# Reshaping a minibinder for a bacterial PAS domain

The target was a PAS fold-4 domain-containing protein from Actinokineospora, or possibly one domain of it. Its binding site spanned an N-terminal tail, the helix that follows, and a neighboring patch made mostly of strands.

Target sequence: MTGFSGGGVLEALTCFEQATVVLALCDGPDLVVRTVNAAGRAALGDDLVGGPLPVEGHAEGVAGVLAGADEYRAEGVRVGAATVDAVFRPVRNRDGGVTGVTFEGRLRG

The starting design, a four-helix minibinder of 73 residues: SEEEEFSEEEIKEVEEKMSENKEIVENAISMYKRDPKAFEIMYDINLERYKNNPEIRKIMRIYRYLVIKRAKQ

Nothing here was measured: every structure and every effect on binding is a prediction. A script chose the changes, and each design was built on and compared with the best so far, called the baseline. Changes always refer to the binder.

## 1. K12R and M60L

The binder's Lys12, in helix 1, had no lasting contact with the target, while Met60, in helix 4, rested against target Ala12. With both changed, the predicted association was on par with the baseline, which stayed in place. Arg12 also found no steady partner, and Leu60 still met target Ala12, so one hydrophobic side chain apparently stood in for another.

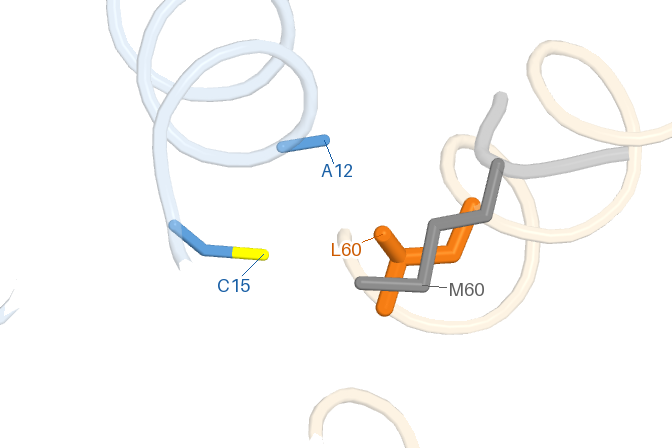
M60L beside target Ala12 and Cys15, with the old side chain gray, the new one orange and target residues blue. Dashes in these pictures mark polar contacts in a single prediction; a bond that most other predictions lack is treated as absent in the text.

## 2. D35Q and N46W

The binder's loop residue Asp35 formed a salt bridge with target Arg34, and Asn46, in helix 3, touched target Cys15. Predicted binding under these changes was severely impaired, and both were dropped. The complex could not be modelled reliably. Losing the charge pair or forcing in a bulky tryptophan could each have been responsible.

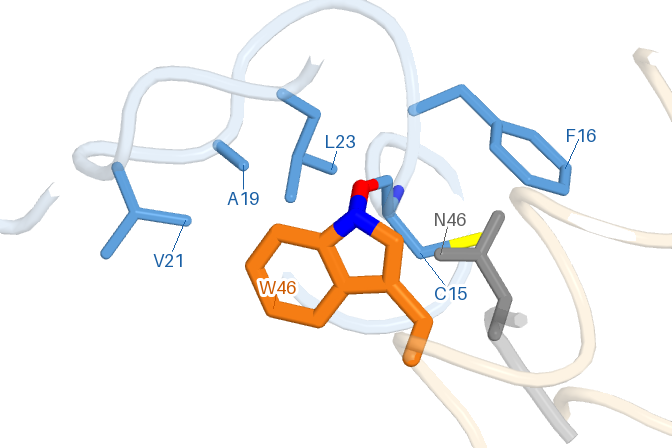
N46W with target Cys15, Phe16 and Leu23.

## 3. K17V, A28L and N46K

In the binder, Lys17 of helix 1 lay against target Gly6 and Val9, Ala28 of helix 2 had no steady partner, and Asn46 touched target Cys15. The computed consequence was strengthened binding, making this the new baseline.

Val17 met target Val9 and Leu10, and Leu28 reached target Phe16. Lys46 lay along target Cys15 and Phe16 and hydrogen-bonded to the Cys15 backbone. Fuller coverage of this hydrophobic helix probably helped, though no single change can take the credit.

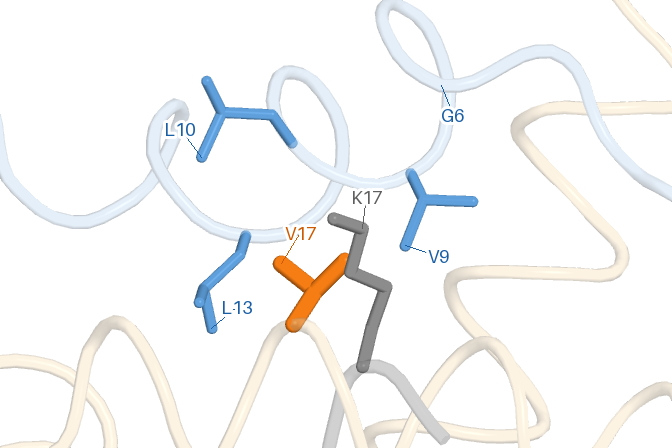
K17V with target Gly6, Val9, Leu10 and Leu13.

## 4. N27D and R34N

In helix 2, binder Asn27 hydrogen-bonded to target Arg41, and the binder's own Arg34 sat near that same positive charge. Versus the baseline, this variant was predicted to be the weaker binder and was set aside. Asn34 made no steady contact. Asp27 gained a salt bridge to target Arg41 but lay close to target Glu17, whose repulsion may have outweighed the gain.

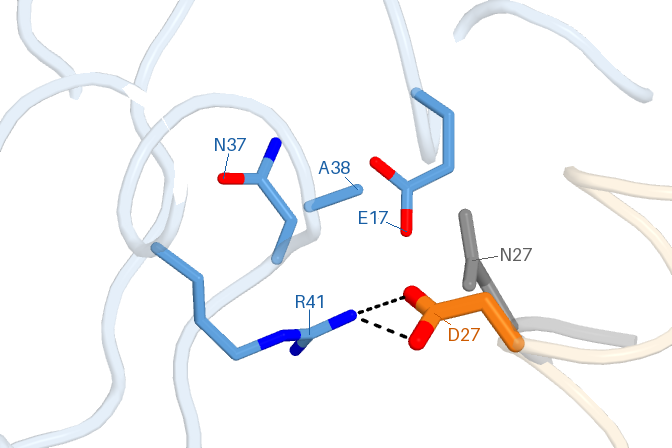
N27D with target Glu17 and Arg41.

## 5. K37E

Binder Lys37, in helix 3, only grazed target Arg34. With K37E built in, the target was expected to find the binder a tighter partner, and the change joined the baseline. Glu37 formed a salt bridge with that arginine, alongside the one from binder Asp35. Turning a like charge into an opposite one was the likely benefit.

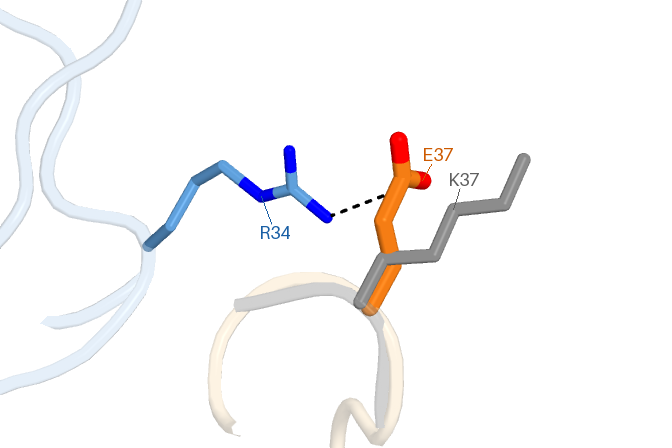
K37E beside target Arg34.

## 6. A38M and R49Q

On binder helix 3, Ala38 touched target Arg34, while Arg49 paired with target Glu104 near the positive target Arg89. The modelled association was strongly disfavored relative to the baseline, so neither change was kept. No dependable binding arrangement emerged. Methionine may have crowded a tight spot, although the lost charge was another possible cause.

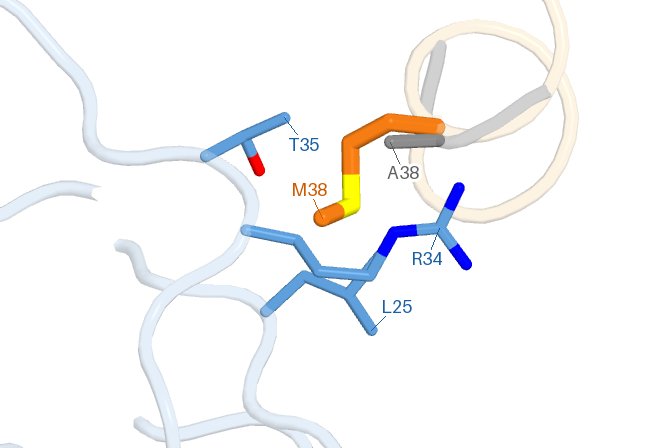
A38M laid onto the earlier design's pose, with target Leu25, Arg34 and Thr35.

## 7. E9I and E10Y

Glu9 and Glu10, in binder helix 1, touched the target's tail at Thr2 and Phe4, respectively. Predicted binding was impaired, and the baseline stood. Ile9 shifted to target Met1, while Tyr10 lay against target Gly3 and Phe4. These contacts did not explain the loss.

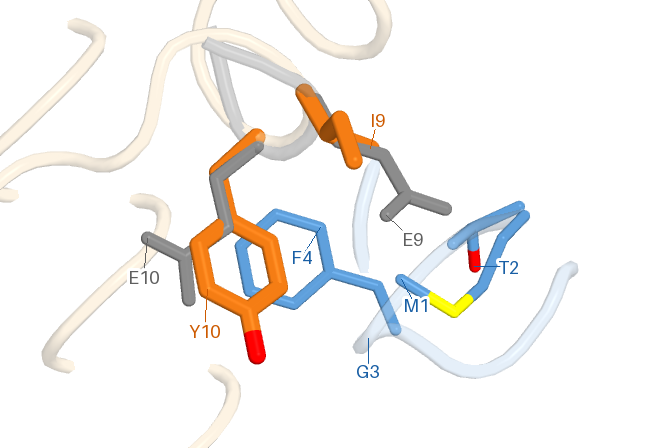
E9I and E10Y with target Met1, Thr2, Gly3 and Phe4.

## 8. V17I and A38M

Binder Val17 sat against target Val9 and Leu10, and Ala38 against target Arg34. The predicted consequence of enlarging both was greatly weakened binding, and the design was discarded. The binder could not be placed with any certainty. A second such result with A38M suggested limited room at position 38, though that change was never tested alone.

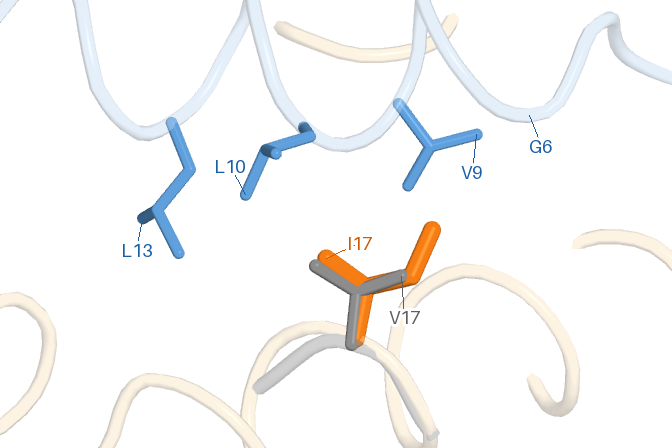
V17I laid onto the earlier design's pose, with target Val9, Leu10 and Leu13.

## 9. E55R

Glu55, in binder helix 4, touched target Phe4 and hydrogen-bonded to both the backbone and side chain of target Ser5. Versus the baseline, E55R was computed to be much the weaker binder and was rejected. Arg55 retained the Phe4 contact but neither hydrogen bond, and binder Tyr50 lost its packing against target Glu11. A carboxylate accepts hydrogen bonds where arginine's side chain donates them, so an anchor for the tail was probably lost.

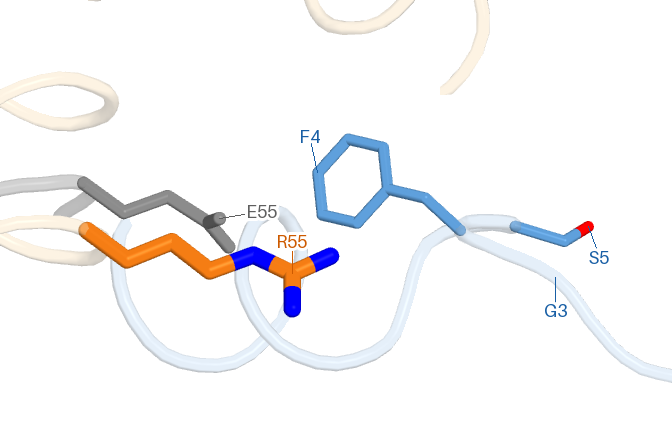
E55R with target Gly3, Phe4 and Ser5.

## 10. D35M

Binder Asp35 still held its salt bridge to target Arg34. With methionine there, the target was expected to find the binder a far looser partner, so aspartate stayed. No trustworthy complex emerged. This lone change suggested that the loop needed its acid even with binder Glu37 nearby, which also fitted design 2.

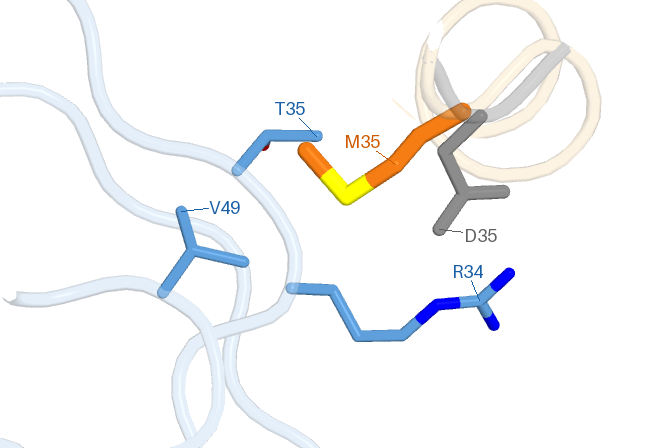
D35M laid onto the earlier design's pose, with target Arg34, Thr35 and Val49.

## 11. L28V and E37W

Binder Leu28 leaned on target Phe16, and Glu37 paired with target Arg34. For the binder carrying both changes, predicted association was heavily disfavored, and the baseline held. The geometry was too uncertain to read. Valine may have fallen short of the ring, and tryptophan could not supply the salt bridge, but the two effects were not separated.

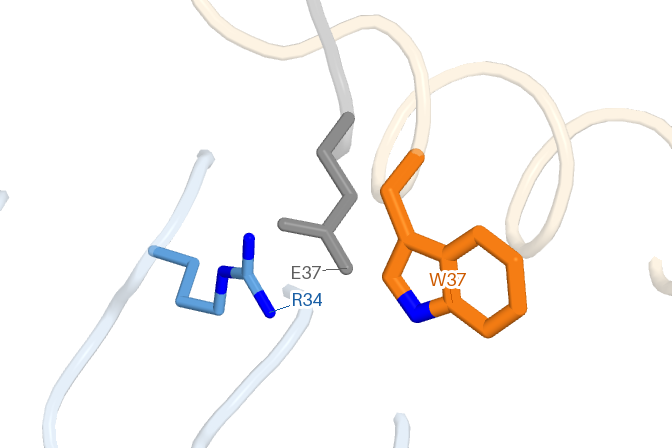
E37W beside target Arg34.

## 12. E10Y and N27E

Binder Glu10 touched target Phe4, and Asn27 hydrogen-bonded to target Arg41. Computed binding was sharply impaired, and neither change went forward. Tyr10 stayed on Phe4. Glu27 formed a salt bridge with target Arg41 and a hydrogen bond to the target Ala38 backbone, yet sat near target Glu17. That repulsion echoed design 4, although E10Y had also appeared in a losing design and may have contributed.

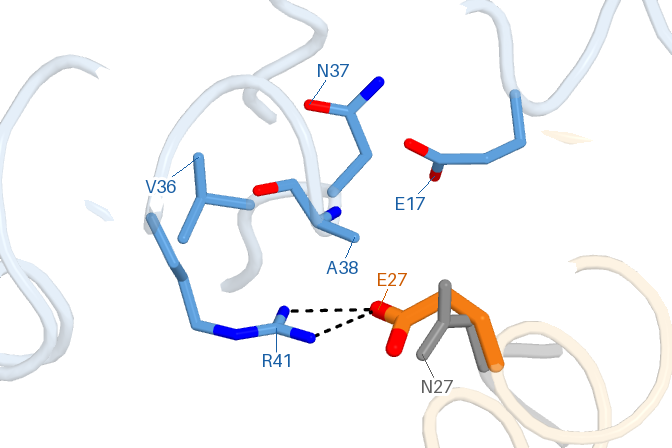
N27E with target Glu17, Ala38 and Arg41.

## 13. N21W

Asn21, in the loop after binder helix 1, touched target Leu13. The modelled consequence of N21W was much weaker binding, so asparagine remained. Trp21 reached both Leu10 and Leu13 of the target, while binder Met31 lost touch with target Thr35. The contacts did not readily explain so large a drop; perhaps the short loop accommodated the big ring poorly.

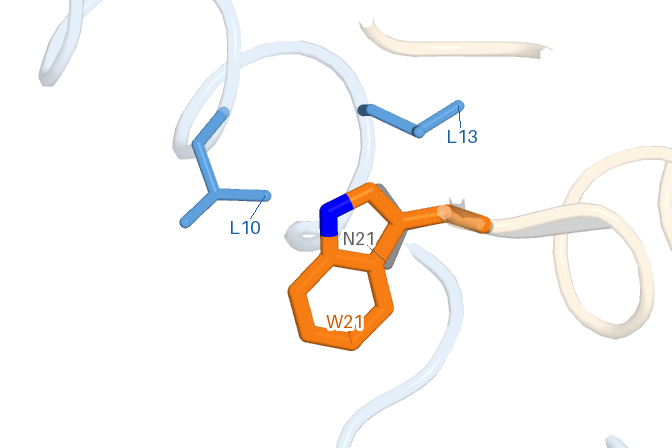
N21W with target Leu10 and Leu13.

## 14. E37P and I62K

Binder Glu37 paired with target Arg34, and Ile62, in helix 4, pressed against target Phe4. Versus the baseline, this variant was predicted to bind far more weakly and was dropped. Its position on the target was unresolved. Proline removed a charge and may have disturbed the helix, while lysine put a charge into a hydrophobic contact. Either could have done the damage.

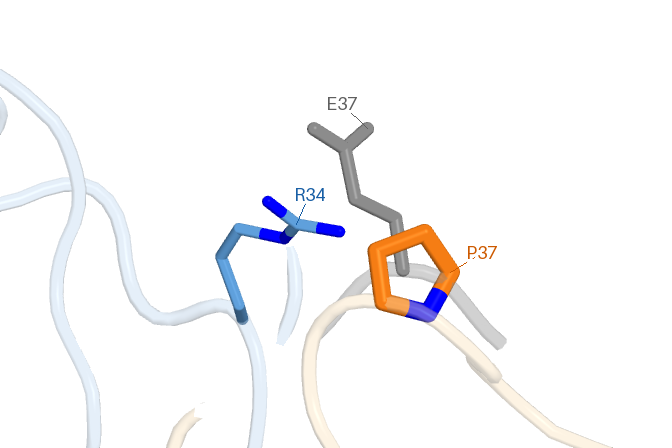
E37P beside target Arg34.

## 15. M60L and Y63I

In binder helix 4, Met60 now touched target Ala12 and Phe16. Tyr63 touched target Val9, Ala12 and Leu13 and hydrogen-bonded to the Val9 backbone. With both changes, the target was expected to find a tighter partner, and this became the baseline.

Leu60 met target Ala12, and Ile63 met Ala12 and Leu13 without the hydrogen bond. Binder Val14 and Met18 newly reached target Val9 and Leu13, respectively, suggesting that a smaller side chain let helix 1 settle closer. M60L had looked neutral in design 1, which pointed toward Y63I, though on a different background.

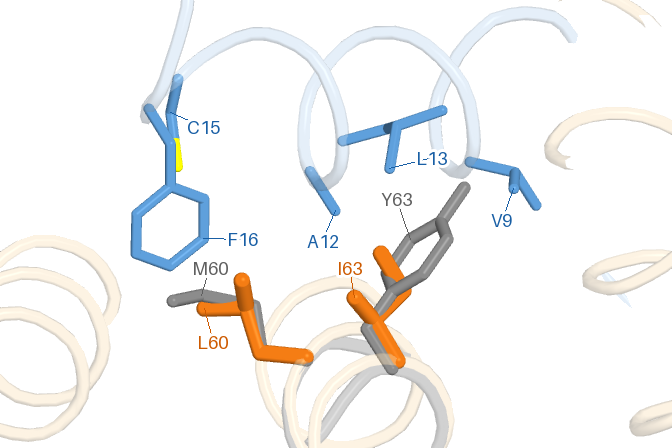
M60L and Y63I with target Val9, Ala12, Leu13 and Phe16.

## 16. E4P and Y43F

Glu4, in the binder's opening loop, had no steady target contact, and Tyr43, in helix 3, only brushed target Phe16. The predicted association was favored over the baseline, and both changes were adopted. Pro4 stayed out of the interface, Phe43 settled against target Phe16, and binder Asn27 regained a hydrogen bond to target Arg41 lost in design 15. Removing the hydroxyl plausibly suited the nonpolar surface, though proline may have helped indirectly.

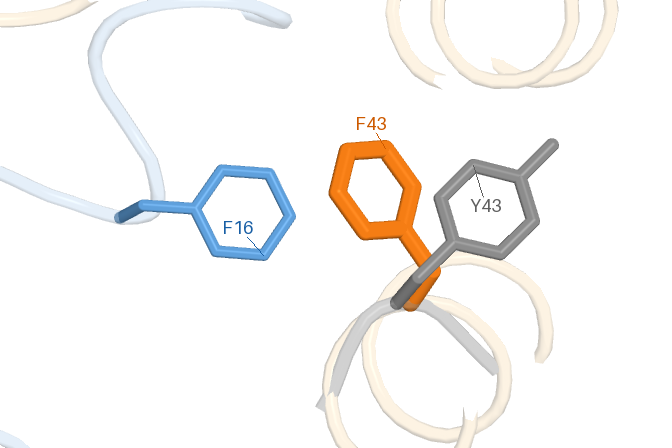
Y43F beside target Phe16.

## 17. E13H and R49T

Glu13, in binder helix 1, touched target Phe4 and hydrogen-bonded to the target backbone at Gly3 and Phe4. Binder Arg49 paired with target Glu104, near target Arg89. Predicted binding was preserved, leaving the baseline as it was. His13 kept the hydrogen bond to Phe4 and touched target Phe4 and Ser5, while Thr49 made no lasting contact. Relief from repulsion may have offset the lost salt bridge.

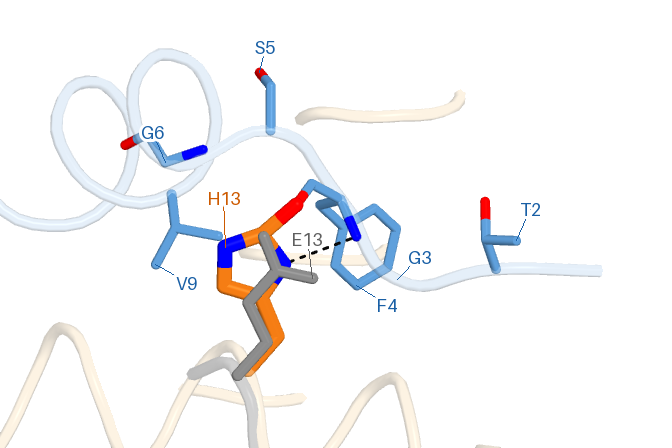
E13H with target Gly3, Phe4 and Ser5.

## What this target wants from a binder

Design 16 was the best overall, with far better predicted binding than the start and a confidently modelled interface. It carried E4P, K17V, A28L, K37E, Y43F, N46K, M60L and Y63I.

Final sequence: SEEPEFSEEEIKEVEEVMSENKEIVENLISMYKRDPEAFEIMFDIKLERYKNNPEIRKILRIIRYLVIKRAKQ

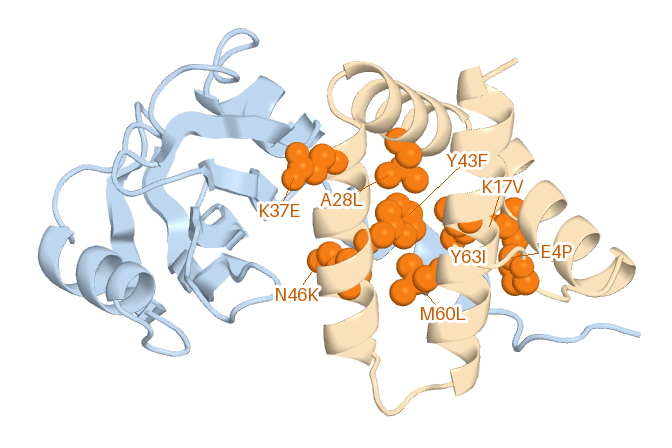
The final complex, with the target pale blue, the binder pale orange and side chains that differ from the start as orange spheres.

The predictions favored hydrophobic coverage of the target's first helix. Binder Val14, Val17, Met18, Ile24, Ile59, Leu60 and Ile63 covered target Val9, Leu10, Ala12 and Leu13. Binder Leu28, Phe43 and Lys46 gathered around target Phe16, with the lysine also bonding to the target backbone. Binder Ile41, Met42 and Ile45 extended the nonpolar surface onto the strands.

At the tail, they favored nonpolar side chains such as binder Ile59 and Ile62 against target Phe4, with a hydrogen-bond acceptor, Glu55, holding target Ser5. Target Arg34 was best served by acids at binder positions 35 and 37. These three acids had the clearest support, each from a single change. Binder positions 13 and 49 appeared more tolerant.

The predictions argued against removing those acids or placing tryptophan at binder position 21. Less certainly, because the changes came in pairs, they disfavored tyrosine at 10, methionine at 38, tryptophan at 46 and an acid at 27, where neutral asparagine could engage target Arg41 without repelling target Glu17.